User: The target is Cupin type-2 domain-containing protein.

Target sequence: MKTFKMISISLLGLFLALSANVRAQDPITAAPNVYKKVILDNDKVRVMQVEFAPGDVAPWHSHPDHFAYALTDGKLEITDKDKSPVVAEIKAGEALFLNATTHMAKNIGETTLKMIVTELKATKKN

Starting binder: QDPEFEGYDPSLVSMFQDSKKEYVELIGKIKKTSSKKAKARFIKQAKLVFQQMKQVFAEMKATQ

Computed backbone of the complex, before any changes:
């Protein structure tokens, strides 16, 4: 058997490089390391638990319009598509509204950042 | 502007280069980290970033 000189075989089973366009990658698929759990998903919203340990990176992924509610203080470096990285200082108990975007993010702080991210789905009449 | 990427979609090139930067930084963290738990965490993340680098590169090739 050919030995892998690269890192752990556990990640080979999670390869999801199918026909998905990188510009529209779902956060659960692209960044399962930080998008930990879907806690509500209906025809209006999807609510997710998000955790960044120090130095964690969320690879490129896309959101519709969304809110982030901070459970802890933290410090993220966020890079939106076609823009320079920006530093966001996160305060526990505060919320941020974010327009639809494709971005990556990195916890550049020294503590674990925990947030609730709520995606707003396109309006549909029921 | 890297001449190797001339003719490709500039947006996809930027995404690729940003992912490469993060991959290199994660490799650096893996080398510096003495904690087995933290090292395993960074290794897992480096693999996710690398897989996405490959996807971005494939999309660059497909859309030039």
């Amino acid at each position: 058997m050919k030995t892998f000189k690269m890192i752990s075989i556990s990640l080979l089973g999670l390869f999801l490089a199918l026909s998905a366009n990188v510009r529209a990658q779902d956060p659960i698929t692209a960044a399962p390391n930080v998008y930990k759990k879907v806690i509500l998903d209906n025809d209006k919203v999807r609510v997710m638990q998000v955790e960044f340990a120090p130095g964690d990176v969320a690879p490129w992924h896309s959101h519709p319009d969304h809110f982030a509610y901070a459970l802890t203080d933290g410090k993220l470096e966020i890079t939106d598509k076609d823009k320079s990285p920006v530093v966001a200082e996160i305060k526990a108990g505060e919320a941020l509204f974010l327009n639809a975007t494709t971005h990556m993010a990195k916890n550049i702080g020294e503590t674990t950042l925990k947030m609730i991210v709520t995606e707003l789905k396109a309006t549909k009449k029921n | 502007q890297d001449p190797e990427f001339e003719g490709y979609d500039p947006s996809l090139v930027s995404m690729f280069q940003d992912s490469k930067k993060e991959y290199v930084e994660l490799i650096g963290k893996i080398k510096k980290t003495s904690s087995k738990k933290a090292k395993a965490r960074f290794i897992k993340q480096a693999k996710l970033v690398f897989q996405q680098m490959k996807q971005v590169f494939a999309e660059m090739k497909a859309t030039q």

Model: The structures and binding effects that follow, however plausible, are computed rather than measured.

User: The first trial is Leu48Asn, in binder helix 2, where leucine rests against the target's Pro32 and Asn33. Would this swap give a firmer predicted hold?

Model: No, a far weaker one, with no reliable binding pose. A small polar amide probably cannot replace leucine's nonpolar contact with the proline ring. The start remains the template, meaning the best design so far.

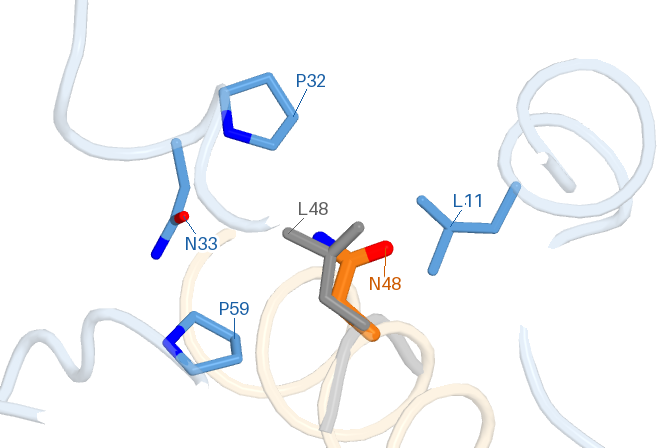
Leu48Asn overlaid on the template's pose near target Pro32 and Asn33, with the old side chain gray, the new one orange and target residues blue. Throughout, dashed lines are the polar contacts of just the one model drawn; the text follows the consensus of the predictions, so the two can differ.

User: Arg41, also in helix 2, touches target Ala53, hydrogen-bonds to the Pro54 backbone and forms a salt bridge with Asp56. Should we expect Arg41Ala to improve the binder?

Model: No, expect a decline. Alanine makes no lasting contact, presumably because it lacks both reach and charge. Binder Lys29 and Phe42 also lose target Gly55, and binder Gln45 loses target Asn33.

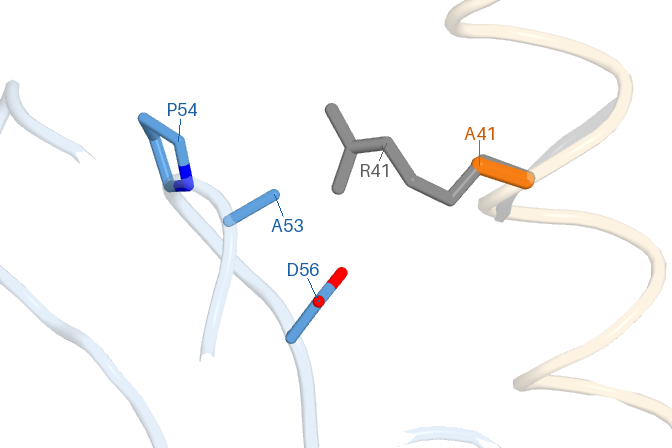
Arg41Ala beside target Ala53, Pro54 and Asp56.

User: In binder helix 1, Leu26 lies against target Val57. Does Leu26Val weaken or strengthen predicted binding?

Model: It weakens it greatly, and the binder cannot be placed with confidence. Valine is still nonpolar, but may be too short to reach Val57, and it suits helices less well.

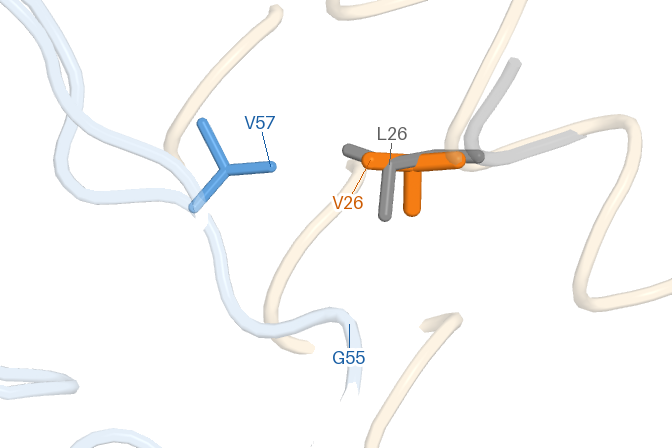
Leu26Val overlaid on the template's pose near target Gly55 and Val57.

User: Asp18 in helix 1 leans on target Trp60. Is the Asp18Leu variant predicted to bind less or more avidly than the template?

Model: More avidly. Leucine keeps Trp60 and adds target Thr79 and Met104. This largely nonpolar patch likely prefers a hydrocarbon to a carboxylate, which is costly to strip of water. Asp18Leu joins the template.

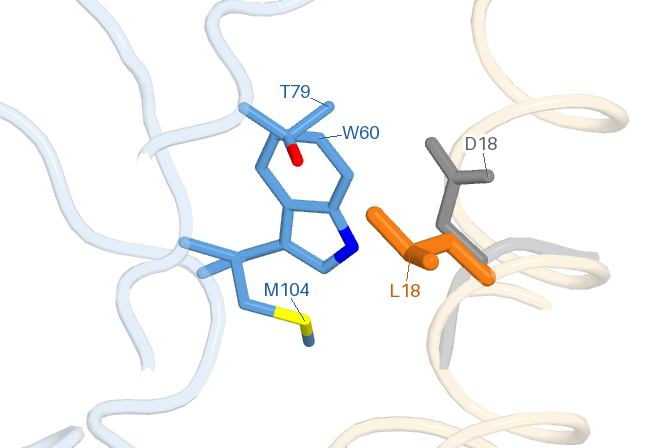
Asp18Leu with target Trp60, Thr79 and Met104.

User: One turn along, Glu22 touches target Met104 and forms a salt bridge with Lys106, while lying near Glu77. What is the verdict on Glu22Met: tighter, looser or the same?

Model: Much tighter, as modelled. Methionine settles against target Val57 and Met104. The salt bridge goes, as does binder Leu18's contact with target Thr79, but so do two like-charge pairings: binder Glu22 with target Glu77, and binder Lys21 with target Lys106. Better nonpolar packing and less repulsion probably outweigh the losses. Glu22Met is carried forward.

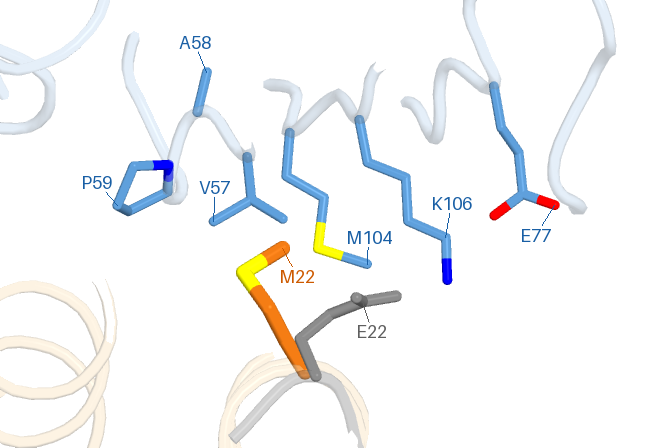
Glu22Met among target Val57, Glu77, Met104 and Lys106.

User: Gln52 in helix 2 contacts target Val22, Pro59 and Trp60, and hydrogen-bonds to the Trp60 backbone. True or false: Gln52Met is predicted to favor binding.

Model: False; it is expected to disfavor binding strongly, and no dependable pose emerges. Methionine is similar in size but lacks the amide, suggesting that the backbone hydrogen bond matters.

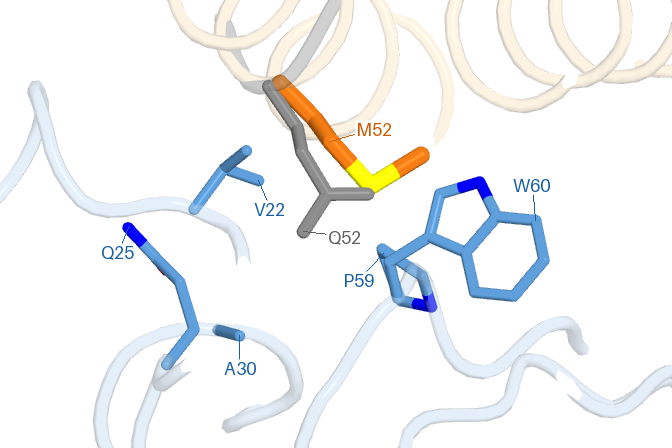
Gln52Met overlaid on the template's pose near target Val22, Pro59 and Trp60.

User: Gln45 in helix 2 touches target Asn33 and hydrogen-bonds to Asp56 and the Val57 backbone. With Gln45Lys, would the modelled binder hold on more firmly?

Model: No, far less firmly, and its placement becomes uncertain. Lysine could in principle pair with Asp56, but it is longer and cannot accept hydrogen bonds as an amide does, which may break this network.

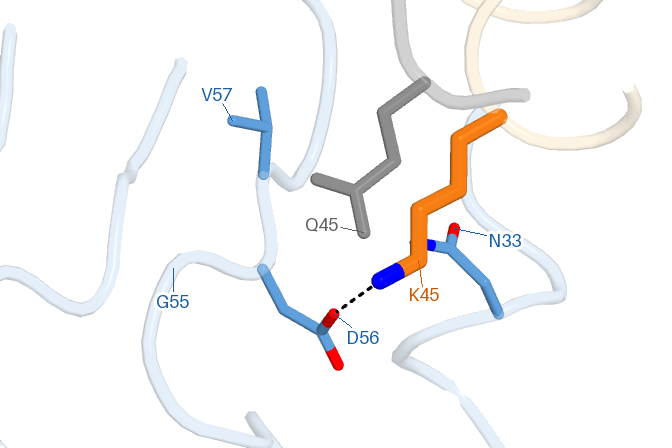
Gln45Lys near target Asn33, Asp56 and Val57.

User: Phe42 in helix 2 sits against target Gly55. Should we expect improvement from Phe42Tyr?

Model: No, expect a steep decline. Tyrosine only grazes target Pro54 and Gly55, and binder Gln52 loses target Val22. The added hydroxyl may keep the ring from lying snugly against the glycine.

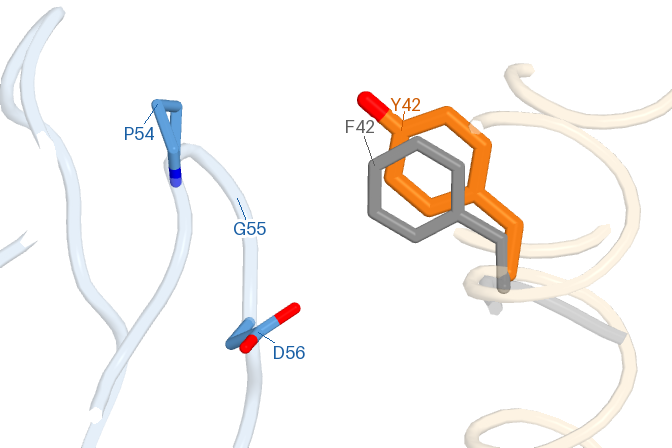
Phe42Tyr beside target Pro54, Gly55 and Asp56.

User: Further along helix 2, Gln55 hydrogen-bonds to target Gln25. Does Gln55His weaken or strengthen predicted binding?

Model: It weakens it. Histidine merely brushes Gln25, perhaps because its rigid ring cannot line up for the hydrogen bond.

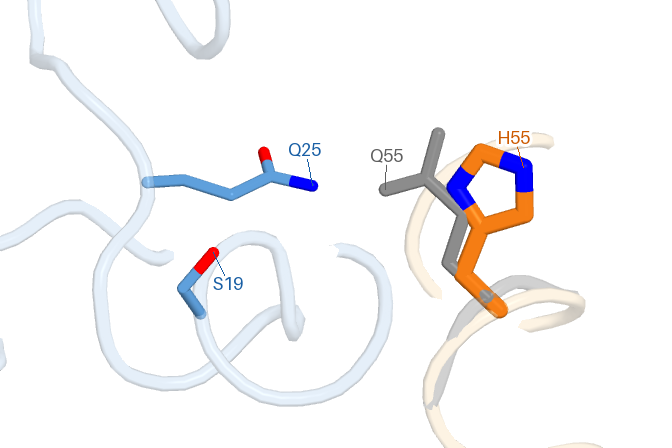
Gln55His near target Ser19 and Gln25.

User: In the current template, Arg41 still engages target Ala53, Pro54 and Asp56. Is Arg41Ala predicted to bind less or more avidly in this setting?

Model: Less avidly again. Alanine finds no steady partner, and the gains on helix 1 apparently do not make arginine dispensable.

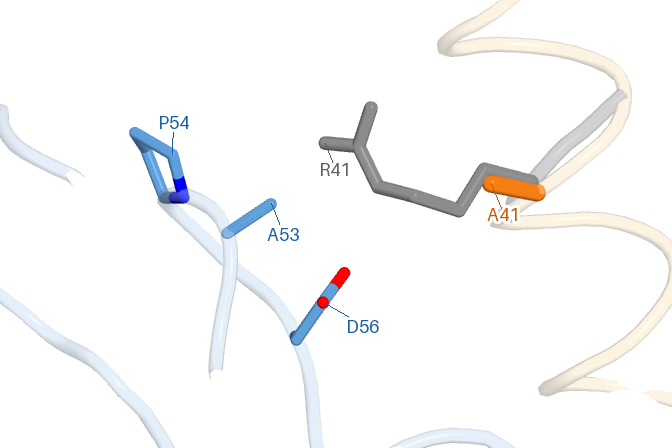
Arg41Ala with target Ala53, Pro54 and Asp56.

User: Back to binder Gln52, which meets target Val22, Pro59 and Trp60. Is Gln52Val tighter, looser or the same?

Model: Far looser, by prediction. The binder adopts a different pose, with valine against target Phe67 and Thr118. Like methionine, valine has no side-chain amide to bond with the Trp60 backbone, a link that probably anchors the original pose.

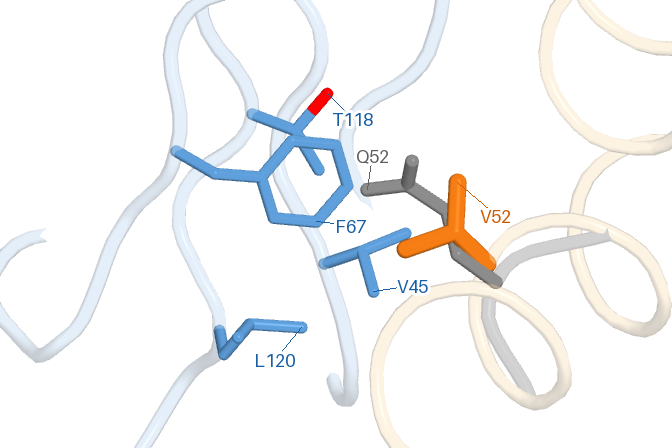
Gln52Val near target Phe67 and Thr118, with the template overlaid on the variant's pose.

User: Gln55Glu again alters the binder residue bonded to target Gln25. True or false: it would favor binding.

Model: False; computed binding is about the same, so the template stays. Glutamate shares glutamine's shape and keeps the hydrogen bond, which may explain the tolerance. Binder Asp9 and Leu12 lose target Arg23, and binder Gln52 loses target Val22, without evident net cost.

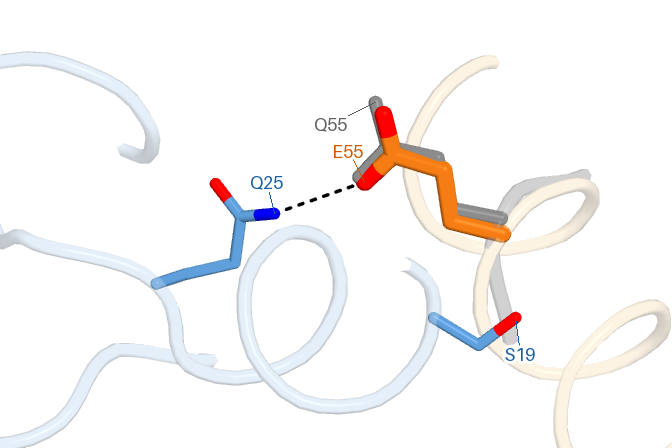
Gln55Glu near target Ser19 and Gln25.

User: Ser11 in helix 1 hydrogen-bonds to target Asp82. Would Ser11Tyr give a firmer predicted hold?

Model: No, a much weaker one. Tyrosine reaches target Arg23 and Lys81 but gives up the Asp82 bond, and binder Met15 loses Lys81. The ring is probably too bulky here.

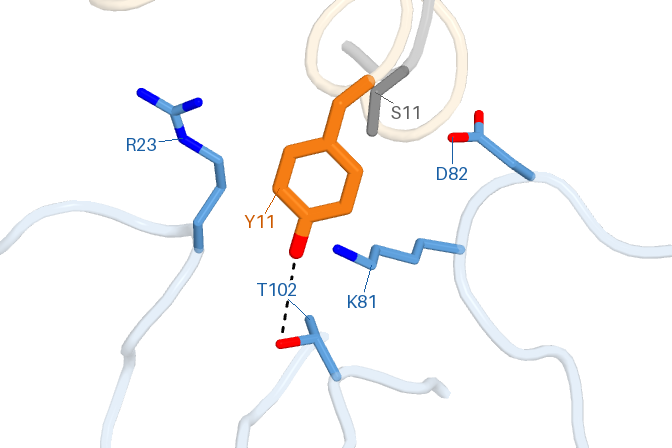
Ser11Tyr among target Arg23, Lys81 and Asp82.

User: Asp9, in the binder loop before helix 1, forms a salt bridge with target Arg23. Should we expect Asp9Leu to help?

Model: No, expect a large decline, with no trustworthy pose. The salt bridge alone hardly explains this, since Gln55Glu loses it harmlessly. Aspartate may also stabilize the start of the helix, as it often does.

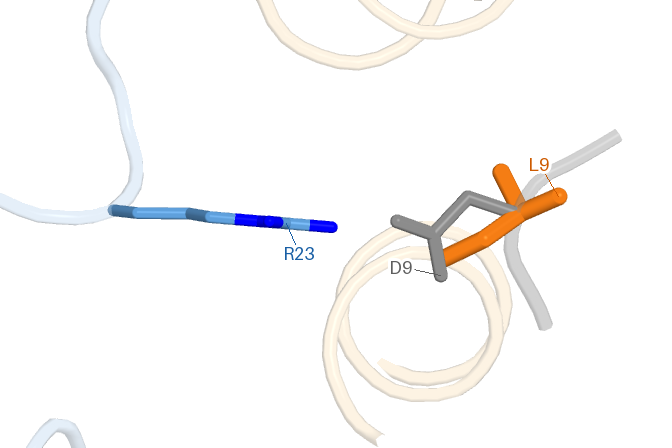
Asp9Leu overlaid on the template's pose near target Arg23.

User: Val49 in helix 2 only skims target Val57 and Pro59. Does Val49Tyr weaken or strengthen modelled binding?

Model: It weakens it greatly. Tyrosine presses against target Val57, Pro59 and Met104 and hydrogen-bonds to the Ala58 backbone, while binder Phe42 loses target Gly55. The added contacts do not explain the drop, though the large ring might disturb the fit nearby.

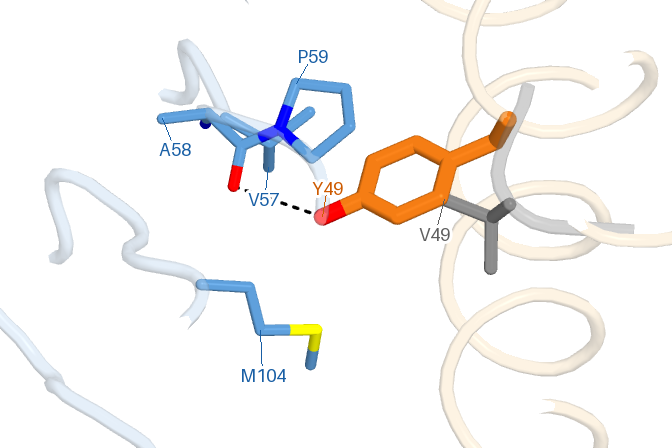
Val49Tyr among target Val57, Ala58, Pro59 and Met104.

User: Binder Gln45 touches target Asn33 and bonds to Asp56 and the Val57 backbone. Is the Gln45Asn variant expected to bind less or more avidly?

Model: More avidly. Asparagine keeps both hydrogen bonds and adds one to Asn33. Binder Leu18 regains target Thr79 and binder Val49 settles against target Val57, though binder Lys29 loses its bond to target Gly55. The shorter amide may allow a closer fit. Gln45Asn enters the template.

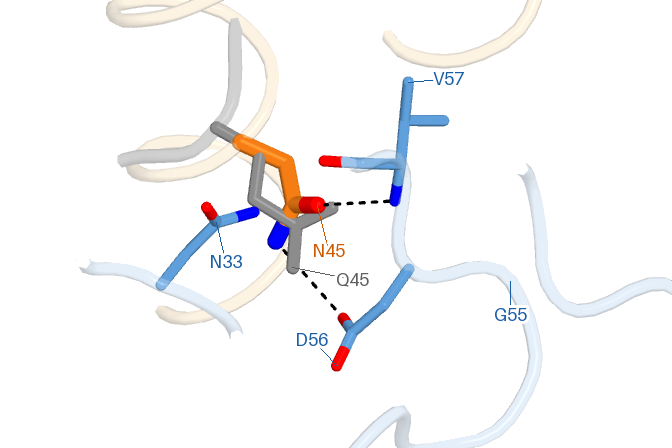
Gln45Asn with target Asn33, Asp56 and Val57.

User: Binder Arg41 retains target Ala53, the Pro54 backbone bond and the Asp56 salt bridge. What is the verdict on Arg41His?

Model: Looser, as computed. Histidine touches Ala53 and hydrogen-bonds to Asp56, but the salt bridge and backbone bond vanish, and binder Phe42 loses target Gly55. As with alanine, arginine's length and charge seem to be missed.

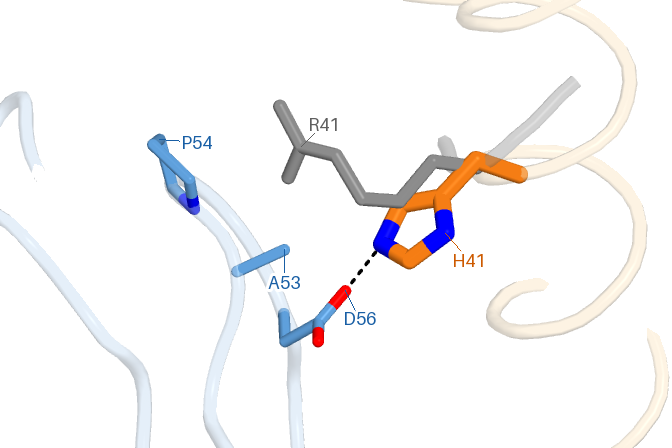
Arg41His beside target Ala53, Pro54 and Asp56.

User: Binder Asn45 hydrogen-bonds to target Asn33, Asp56 and the Val57 backbone. True or false: Asn45Phe would favor binding.

Model: False; predicted binding falls sharply, and the pose is left in doubt. Phenylalanine cannot make those bonds and is probably too large for the site.

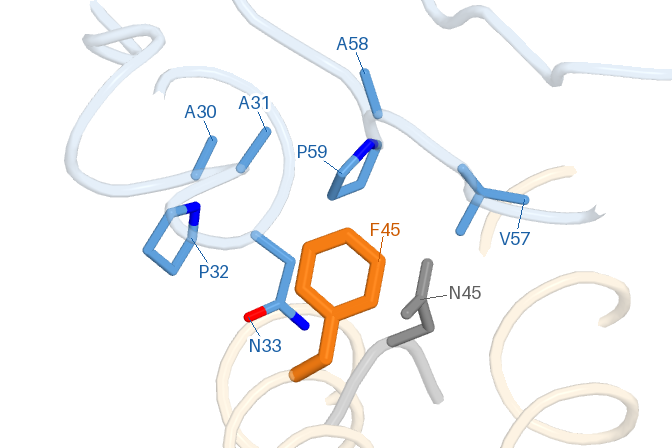
Asn45Phe near target Pro32, Asn33, Val57 and Pro59.

User: Which design is best overall?

Model: The Asp18Leu/Glu22Met/Gln45Asn variant, predicted to bind far better than the start.

Final sequence: QDPEFEGYDPSLVSMFQLSKKMYVELIGKIKKTSSKKAKARFIKNAKLVFQQMKQVFAEMKATQ

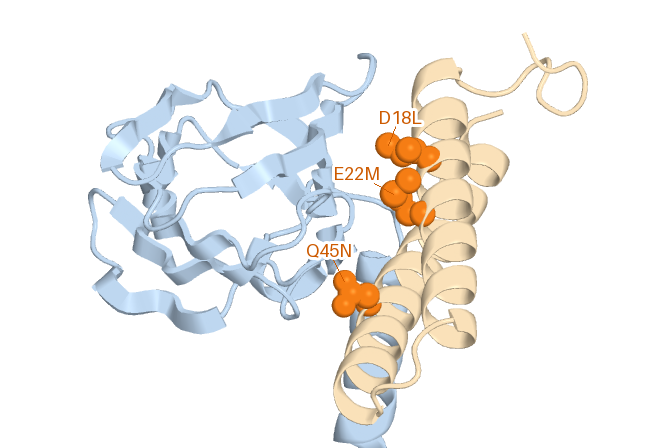
The whole complex, with the target pale blue, the binder pale orange and the Asp18Leu/Glu22Met/Gln45Asn side chains as orange spheres.

User: What does this target want from a binder?

Model: On binder helix 1, the predictions favor nonpolar side chains with enough reach, Leu18, Met22 and Leu26, across target Trp60, Met104 and Val57. Near the start of that helix, they favor keeping binder Asp9 and the small, polar Ser11.

On helix 2, they favor well-fitted polar groups: Arg41 for target Asp56 and the Pro54 backbone, the short amide of Asn45 for target Asn33, Asp56 and Val57, and Gln52 for the target's Trp60 backbone. Binder Phe42 and Leu48 supply nonpolar packing, while position 55 accepts glutamine or glutamate.

The predictions disfavor acids at binder positions 18 and 22, losing the amides at 45 and 52, and tyrosine at 11, 42 or 49, even where its extra bulk adds contacts.